# Interface mutations in a minibinder against negative elongation factor A

Target, negative elongation factor A from Geodia barretti (possibly a single domain): MRTEGNKRQQLLIAQEMFKESQNLTREHKALILGFMAGARENPYPNREVVTIKLNDRVQEESEGKKVLIETVFEMNYKTGMWRKLQYKRPHQ

Starting minibinder, 88 residues: SDENFSPEMKKIIKKAIRMAKKIVKKVKKGKASKKLEDQGMDILILIIGTLEVAPGNKKLQKLLKELIKALKKKFPGFDFDFDFSLLQ

Co-folded model of the target and the binder:
């Protein structure tokens, strides 16, 4: 769970999650908080990795075109690590 | 202040405050070690996550500031800063 490089990375990602706070449901916040607090009960015991898909966000790109930003928080209950993944899709 | 939190969430918030108070003291008084720095960072993560749910909790906001300050003083290589405008 606690590796040297992972811990600093986890801290920086925790602040990044705050920046996404308007895109997180209350249920998602509770799940992430439980993971961060060390409540290591995996709600999906047959999976070592649990993902939380946030509400899509519309972002304006160059040339005035809008894109959908899909954000996924990935929690690995075996390693205790988590990360933020982002994907862009055309808005429509 | 706590009117919409479940009993489980209220317990987590109180635990976070208790753990934050303990780690601030431990960081200030303890010998510098990688283990102590890691423990401090674990509690920072907990406080930040708890503030995501309860951003108006002034006690946690104060403890976050105190813990960051204590870690910076104890560990010269510790360079994390929290953007407190996120709590507005």
């Amino acid at each position: 769970m606690r590796t040297e490089g992972n811990k600093r990375q986890q801290l920086l990602i925790a602040q990044e999650m705050f920046k996404e706070s308007q895109n997180l449901t209350r249920e998602h916040k509770a799940l992430i908080l439980g993971f961060m607090a060390g409540a290591r009960e995996n709600p999906y015991p047959n999976r070592e990795v649990v993902t939380i898909k946030l509400n899509d966000r519309v972002q304006e790109e160059s040339e005035g075109k809008k894109v959908l930003i899909e954000t996924v928080f990935e929690m690995n209950y075996k390693t205790g690590m988590w990360r933020k993944l982002q994907y862009k899709r055309p808005h429509q | 202040s706590d009117e919409n939190f479940s009993p489980e969430m209220k317990k987590i918030i109180k635990k976070a405050i208790r753990m934050a108070k303990k780690i601030v003291k431990k960081v200030k008084k303890g010998k510098a070690s990688k283990k102590l720095e890691d423990q401090g960072m674990d509690i920072l993560i907990l406080i930040i996550g708890t503030l995501e749910v309860a951003p108006g909790n002034k006690k946690l906001q104060k403890l976050l500031k105190e813990l960051i300050k204590a870690l910076k003083k104890k560990f010269p290589g510790f360079d994390f800063d929290f953007d407190f405008s996120l709590l507005q």

The site is mostly helical, with hydrophobic target residues such as L11, F18, L33 and M36 flanked by basic K7, R8, R26 and K29. Binder helix 2 runs across it, helix 1 meets target L33, and the C-terminal loop covers target L11, Q15 and F18.

All structures and outcomes are computed, and none has experimental support. Each trial mutates the best binder so far, called the parent.

## Trial 1. D42Q/D79M/F82Y

Introducing D42Q/D79M/F82Y gives a decline in predicted binding. In the parent, helix 2 residue D42 forms salt bridges with target R2 and K7, while loop residue D79 pairs with target R8 and F82 lies against target Q15 and F18. The variant cannot be placed reliably. Losing two acids beside a basic patch is a plausible cause, although the added hydroxyl may contribute.

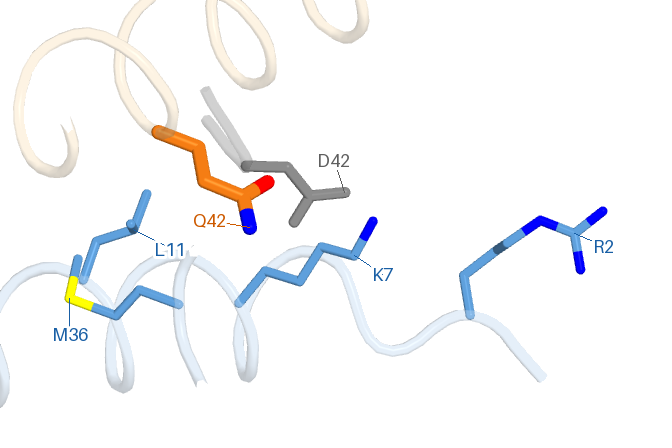
D42Q near target R2, K7, L11 and M36, with the old side chain gray, the new one orange and target residues blue. In every panel, a dashed line is a polar contact in that particular model; the description keeps to bonds found in a majority of the models.

## Trial 2. E52N

With E52N, the binder is predicted to be far tighter than the parent. On helix 2, glutamate rests against target F18, S21 and K29. Asparagine keeps the F18 and K29 contacts and hydrogen bonds to S21, suggesting that a shorter, neutral amide fits this partly hydrophobic spot better. E52N is carried forward.

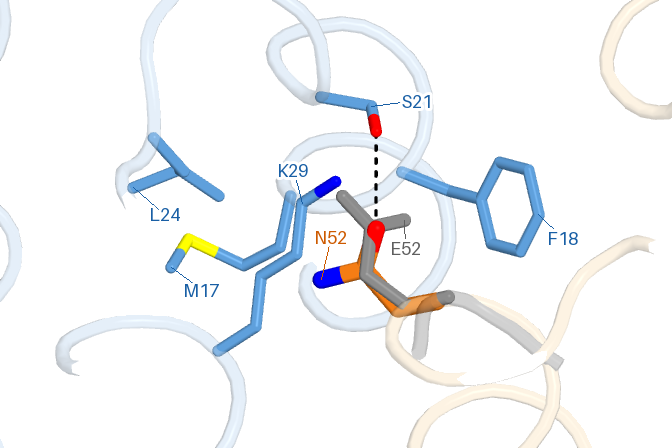
E52N among target M17, F18, S21, L24 and K29.

## Trial 3. K14R

When K14R is tried, modelled binding holds about steady. Neither basic side chain at this helix 1 position makes lasting contact with the target. Binder D38 loses its contact with target K7 at little apparent cost, and the parent is retained.

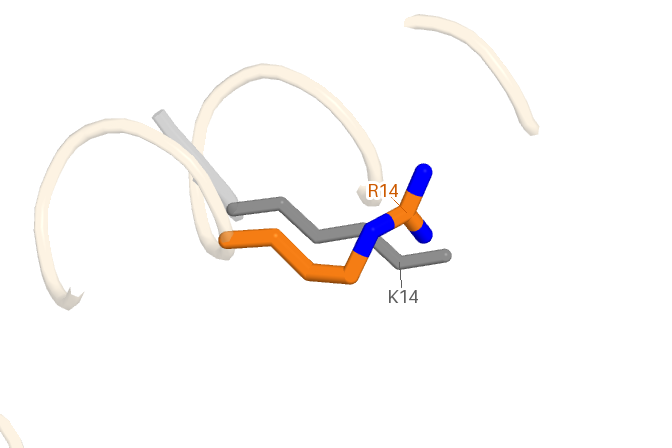
K14R, with no target residue near enough to draw.

## Trial 4. D79K/F82H/D83N

The expected effect of D79K/F82H/D83N is much weaker binding. No dependable pose emerges, so any explanation rests on the parent's C-terminal loop. D79K puts a positive charge where an acid pairs with target R8, and F82H makes the ring against target Q15 and F18 more polar. D83 bonds to target Q15 through the backbone, which asparagine could in principle preserve.

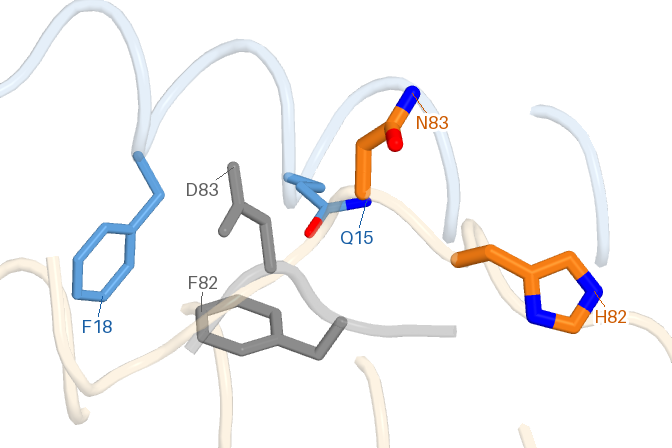
F82H and D83N overlaid on the parent's pose, beside target Q15 and F18.

## Trial 5. L46M

Introducing L46M lowers predicted binding. On helix 2, leucine sits against target A37, whereas methionine only grazes target L33 and A37. Binder N52 also loses contact with target K29. The branched leucine may fill this space better than a flexible chain, and it stays.

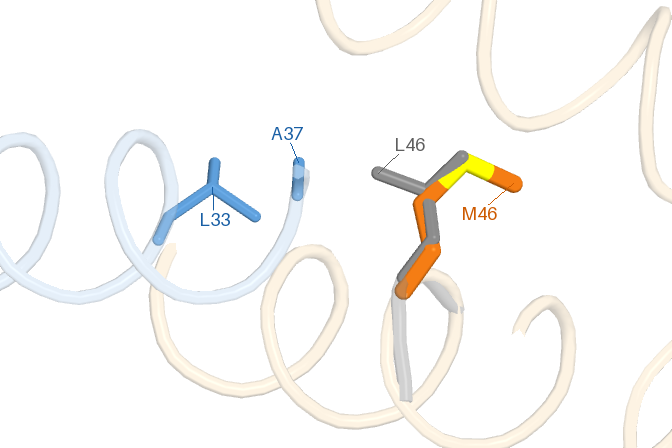
L46M beside target L33 and A37.

## Trial 6. D38W/L44N/G49L

The D38W/L44N/G49L variant is modelled as a far looser binder than the parent. Along the parent's helix 2, D38 contacts target K7, L44 contacts target L11, and G49 scarcely reaches target L33 and M36. The variant has no reliable placement. A polar residue at 44 may spoil hydrophobic packing, but the three effects cannot be separated.

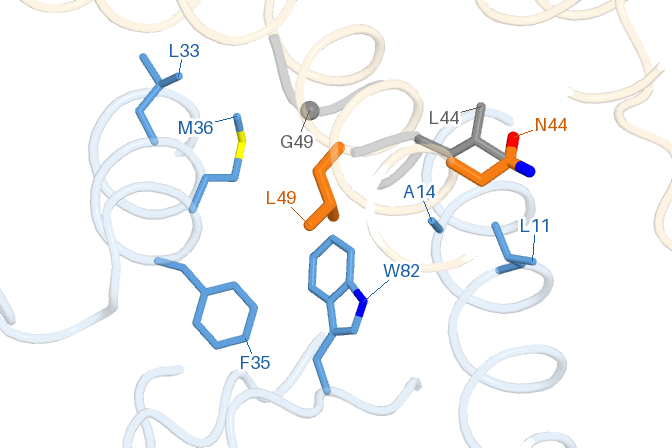
G49L and L44N with target L11, A14, L33, M36 and W82.

## Trial 7. M9E/G30A/G49W

With M9E/G30A/G49W, computed binding rises. Where glycine offers almost no contact, W49 reaches target I13, A14, M17, I32, M36 and W82. On helix 1, E9 gives up methionine's contact with target A30, keeps target L33 and adds a salt bridge to target R26. Binder loop position 30 makes no steady contact before or after.

The pose shifts: gains include a salt bridge from binder K34 to target E4, while binder M41, D42 and I45 each lose some packing. Filling the hydrophobic pocket plausibly helps, although no mutation is isolated. All three are carried forward.

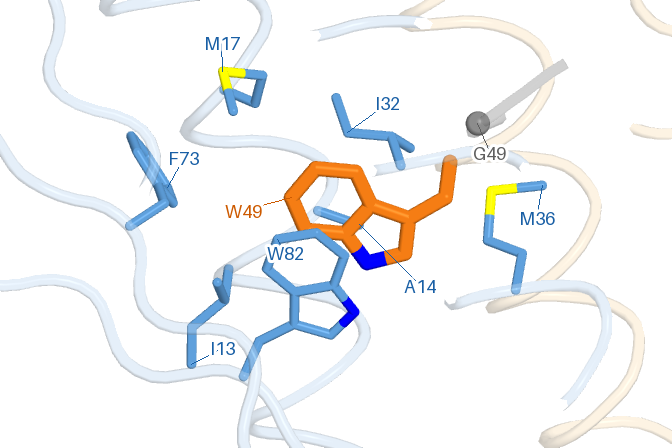
G49W among target I13, A14, M17, I32, M36, F73 and W82.

## Trial 8. D38L/F80Y/L86Y

D38L/F80Y/L86Y is expected to weaken binding greatly. The binder adopts another pose, in which position 38 moves from target K7 to R26 and K29. Position 80 leaves target L11 and L12 for R26 and A30, and position 86 leaves target Q15, F18 and K19 for M36 and A37. Both tyrosines find hydrogen bonds, but these apparently do not make up for the original packing.

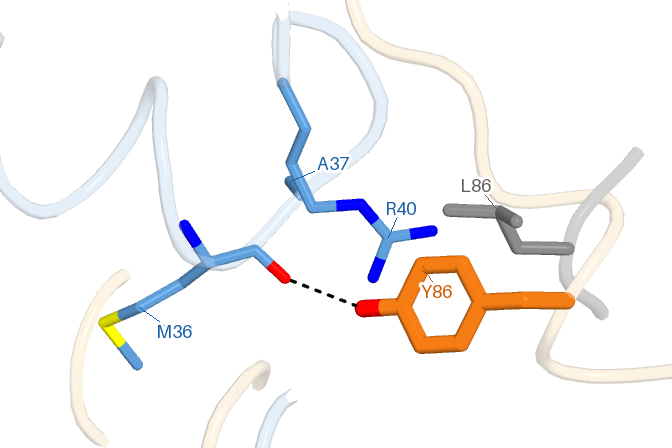
L86Y near target M36, A37 and R40, with the parent overlaid on the new pose.

## Trial 9. N4D/W49I/T50M

Introducing N4D/W49I/T50M brings a decline in modelled binding. I49 stays in the pocket but no longer reaches target I13 or I32. Position 4, in the N-terminal loop, loses its backbone hydrogen bond to target R26, and M50 lacks threonine's contact with target M36. A less completely filled pocket is thus one of several possible causes.

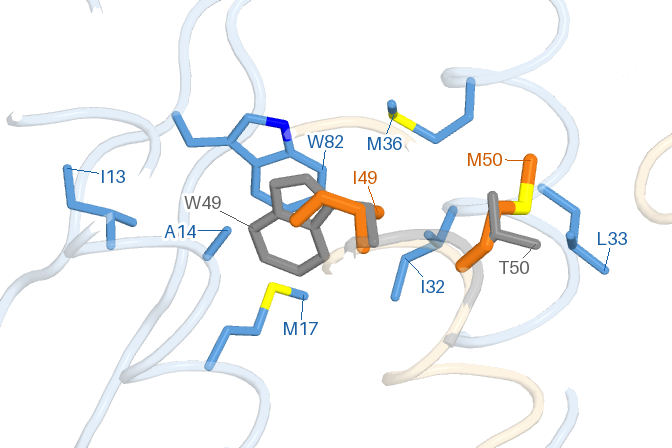
W49I and T50M with target I13, A14, M17, I32, M36 and W82.

## Trial 10. I23F

The I23F variant is predicted to bind about as tightly as the parent. Neither residue at this helix 1 position steadily touches the target. Elsewhere, binder M41 gains contacts with target R8 and L11, while binder L46 loses target M36. The mutation is not kept.

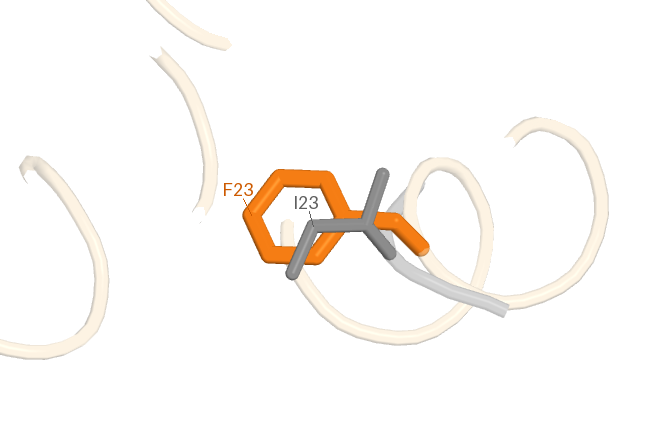
I23F, with no target residue within drawing range.

## Trial 11. E9Y

When E9Y is tried, computed binding drops. Tyrosine still lies against target L33 but cannot form the salt bridge to target R26. Among other rearrangements, binder K34 loses its pairing with target E4 and binder W49 loses target I13. The lost charge, the added bulk or both may be responsible, and E9 stays.

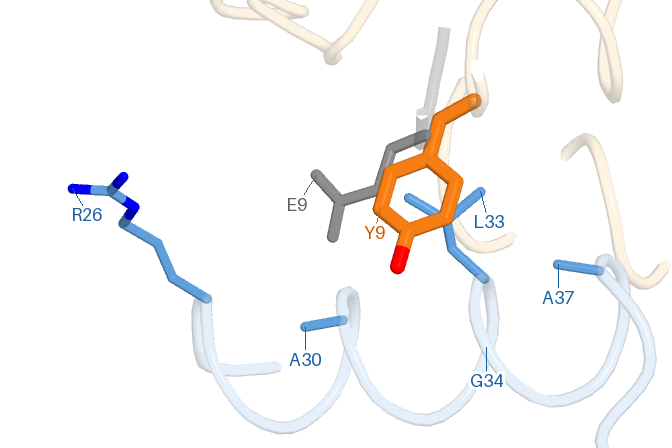
E9Y beside target R26, A30, L33 and A37.

## Trial 12. L86P

L86P is expected to leave binding essentially unchanged. Proline keeps the loop's contacts with target F18 and K19 and trades packing against target Q15 for a backbone hydrogen bond to target Q22. The exchange appears roughly even, and the parent stands.

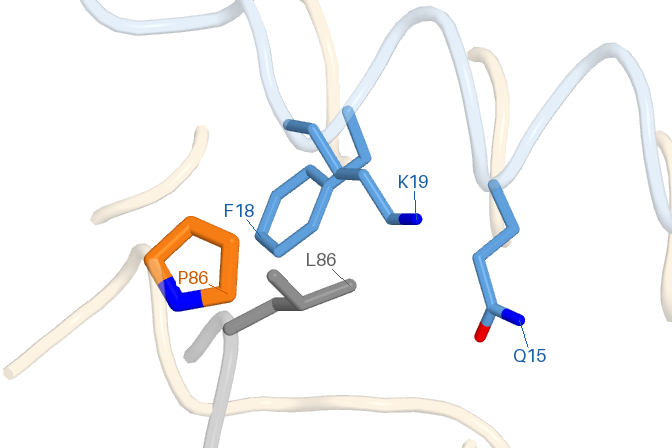
L86P beside target Q15, F18 and K19.

## Trial 13. N4Y/D38Y/W49V

Introducing N4Y/D38Y/W49V gives a steep decline in predicted binding. Of the tryptophan's partners, V49 retains only target M36 and W82. Y4 preserves the backbone bond to target R26, and Y38 keeps target K7 while adding T3 and E4. Binder N52 loses a hydrogen bond to the backbone of target A14. An underfilled pocket could explain the result, but replacing D38 may matter too.

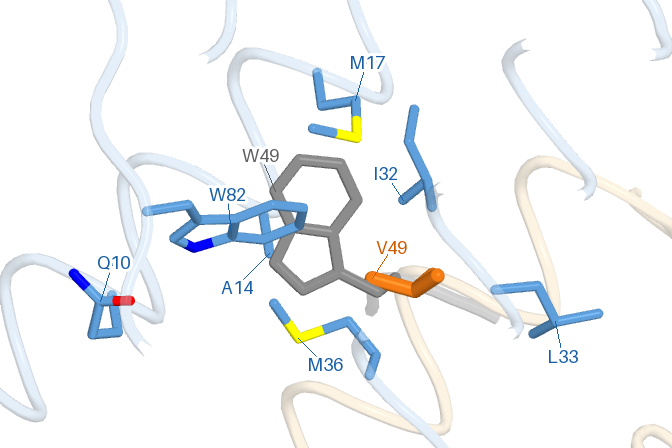
W49V among target A14, M17, I32, M36 and W82.

## Trial 14. K14R/Q39E/T50I

With K14R/Q39E/T50I, the binder is modelled as tighter than the parent. Positions 14 and 39 have no lasting target contact before or after, and I50 exchanges threonine's contact with target M36 for a glancing one with target L33. Binder K34 and L86 also lose contacts with target E4 and Q15, respectively. The contacts do not explain the gain. All three mutations are carried forward.

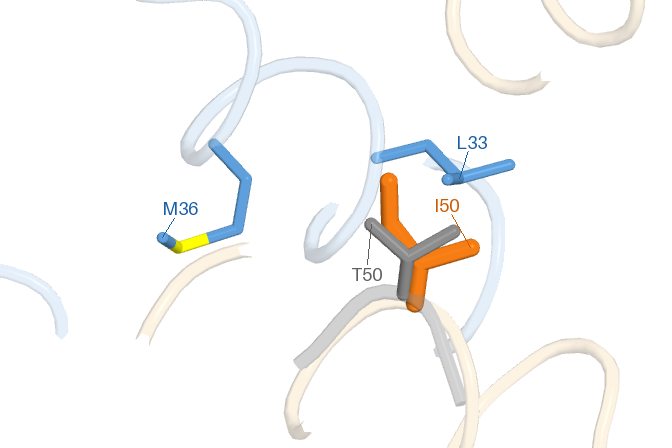
T50I beside target L33 and M36.

## Trial 15. D38S/D79E/L87K

When D38S/D79E/L87K is tried, modelled binding falls sharply. The binder docks differently, with S38 hydrogen bonding to target K29 in place of aspartate's contact with target K7. E79 keeps its charge but lacks the salt bridge to target R8, and K87 loses leucine's contact with target F18. Any of the three could drive the rearrangement.

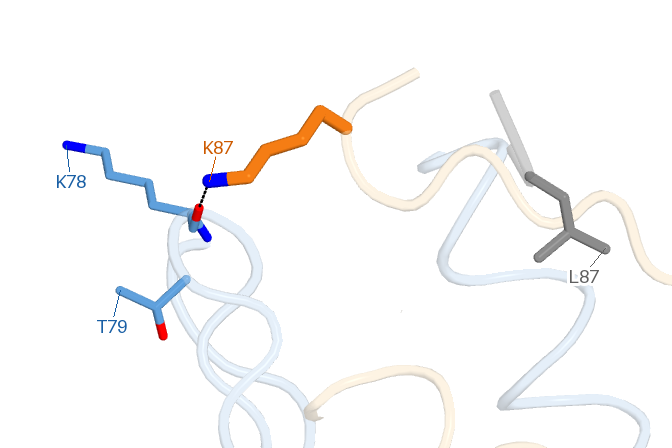
L87K near target K78 and T79, with the parent overlaid on the new pose.

## Trial 16. D38Y

The predicted effect of D38Y is much weaker binding. This mutation alone changes the pose, moving position 38 from target K7 to R26 and K29. Every variant with tryptophan, leucine, tyrosine or serine here fares far worse than its parent. Because these differ widely in size, the acid near target K7 may be what matters, although only tyrosine is tested alone.

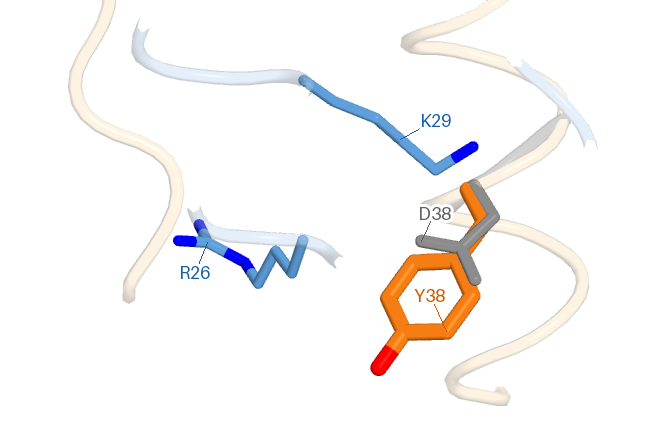
D38Y near target R26 and K29, with the parent overlaid on the new pose.

## Trial 17. N4D

Introducing N4D gives no appreciable shift in predicted binding. The hydrogen bond to target R26 persists, as is reasonable for a backbone interaction. Binder I48 and L86 gain contacts with target F18 and Q15, respectively, without evident benefit. The parent is retained.

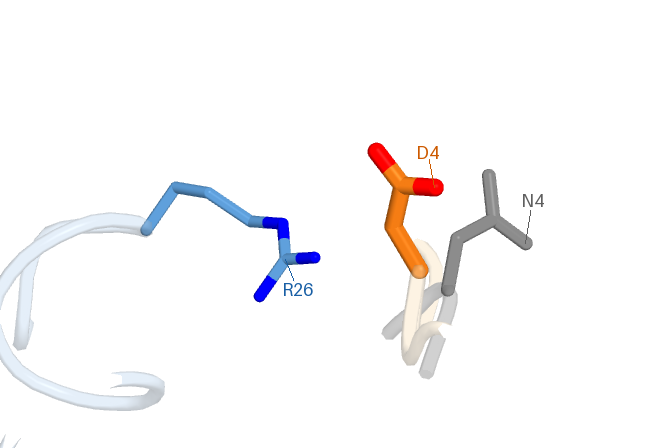
N4D beside target R26.

## Final design and interface preferences

The best design comes from trial 14 and carries M9E/K14R/G30A/Q39E/G49W/T50I/E52N. Its interface is confidently modelled, and it is predicted to bind far better than the starting design.

Final sequence: SDENFSPEEKKIIRKAIRMAKKIVKKVKKAKASKKLEDEGMDILILIIWILNVAPGNKKLQKLLKELIKALKKKFPGFDFDFDFSLLQ

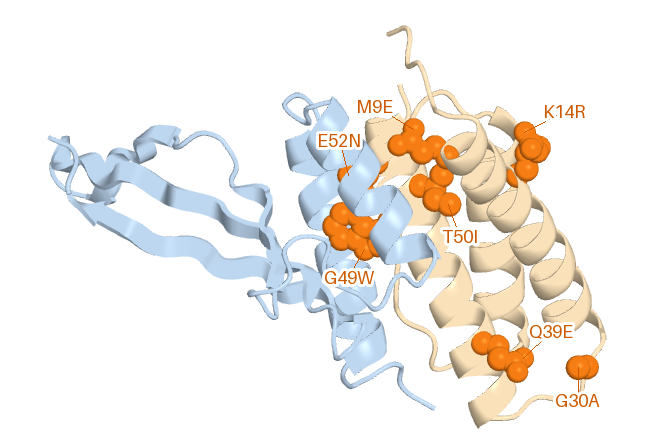
The final complex, with the target pale blue, the binder pale orange and side chains that differ from the start shown as orange spheres.

The predictions favor a hydrophobic face on binder helix 2, with M41, L44 and I45 over target L11, leucine rather than methionine at 46, and tryptophan at 49 in the pocket lined by target M17, I32, M36 and W82. Support for tryptophan comes only from combined mutations. The clearest single gain is a short, neutral amide at 52, which in the final model hydrogen bonds to the backbone of target A14 and F18.

Around this core, they favor acids at binder positions 38, 42 and 79, facing target K7 and R8, and hydrophobic loop residues at 80, 82, 86 and 87 along the target helix bearing L11 and F18. Glutamate is preferred to tyrosine at 9, although its salt bridge is absent from the final model. The changes to avoid are replacing D38 and, on less direct evidence, shrinking W49, removing the other interface acids or making the loop's hydrophobic residues more polar.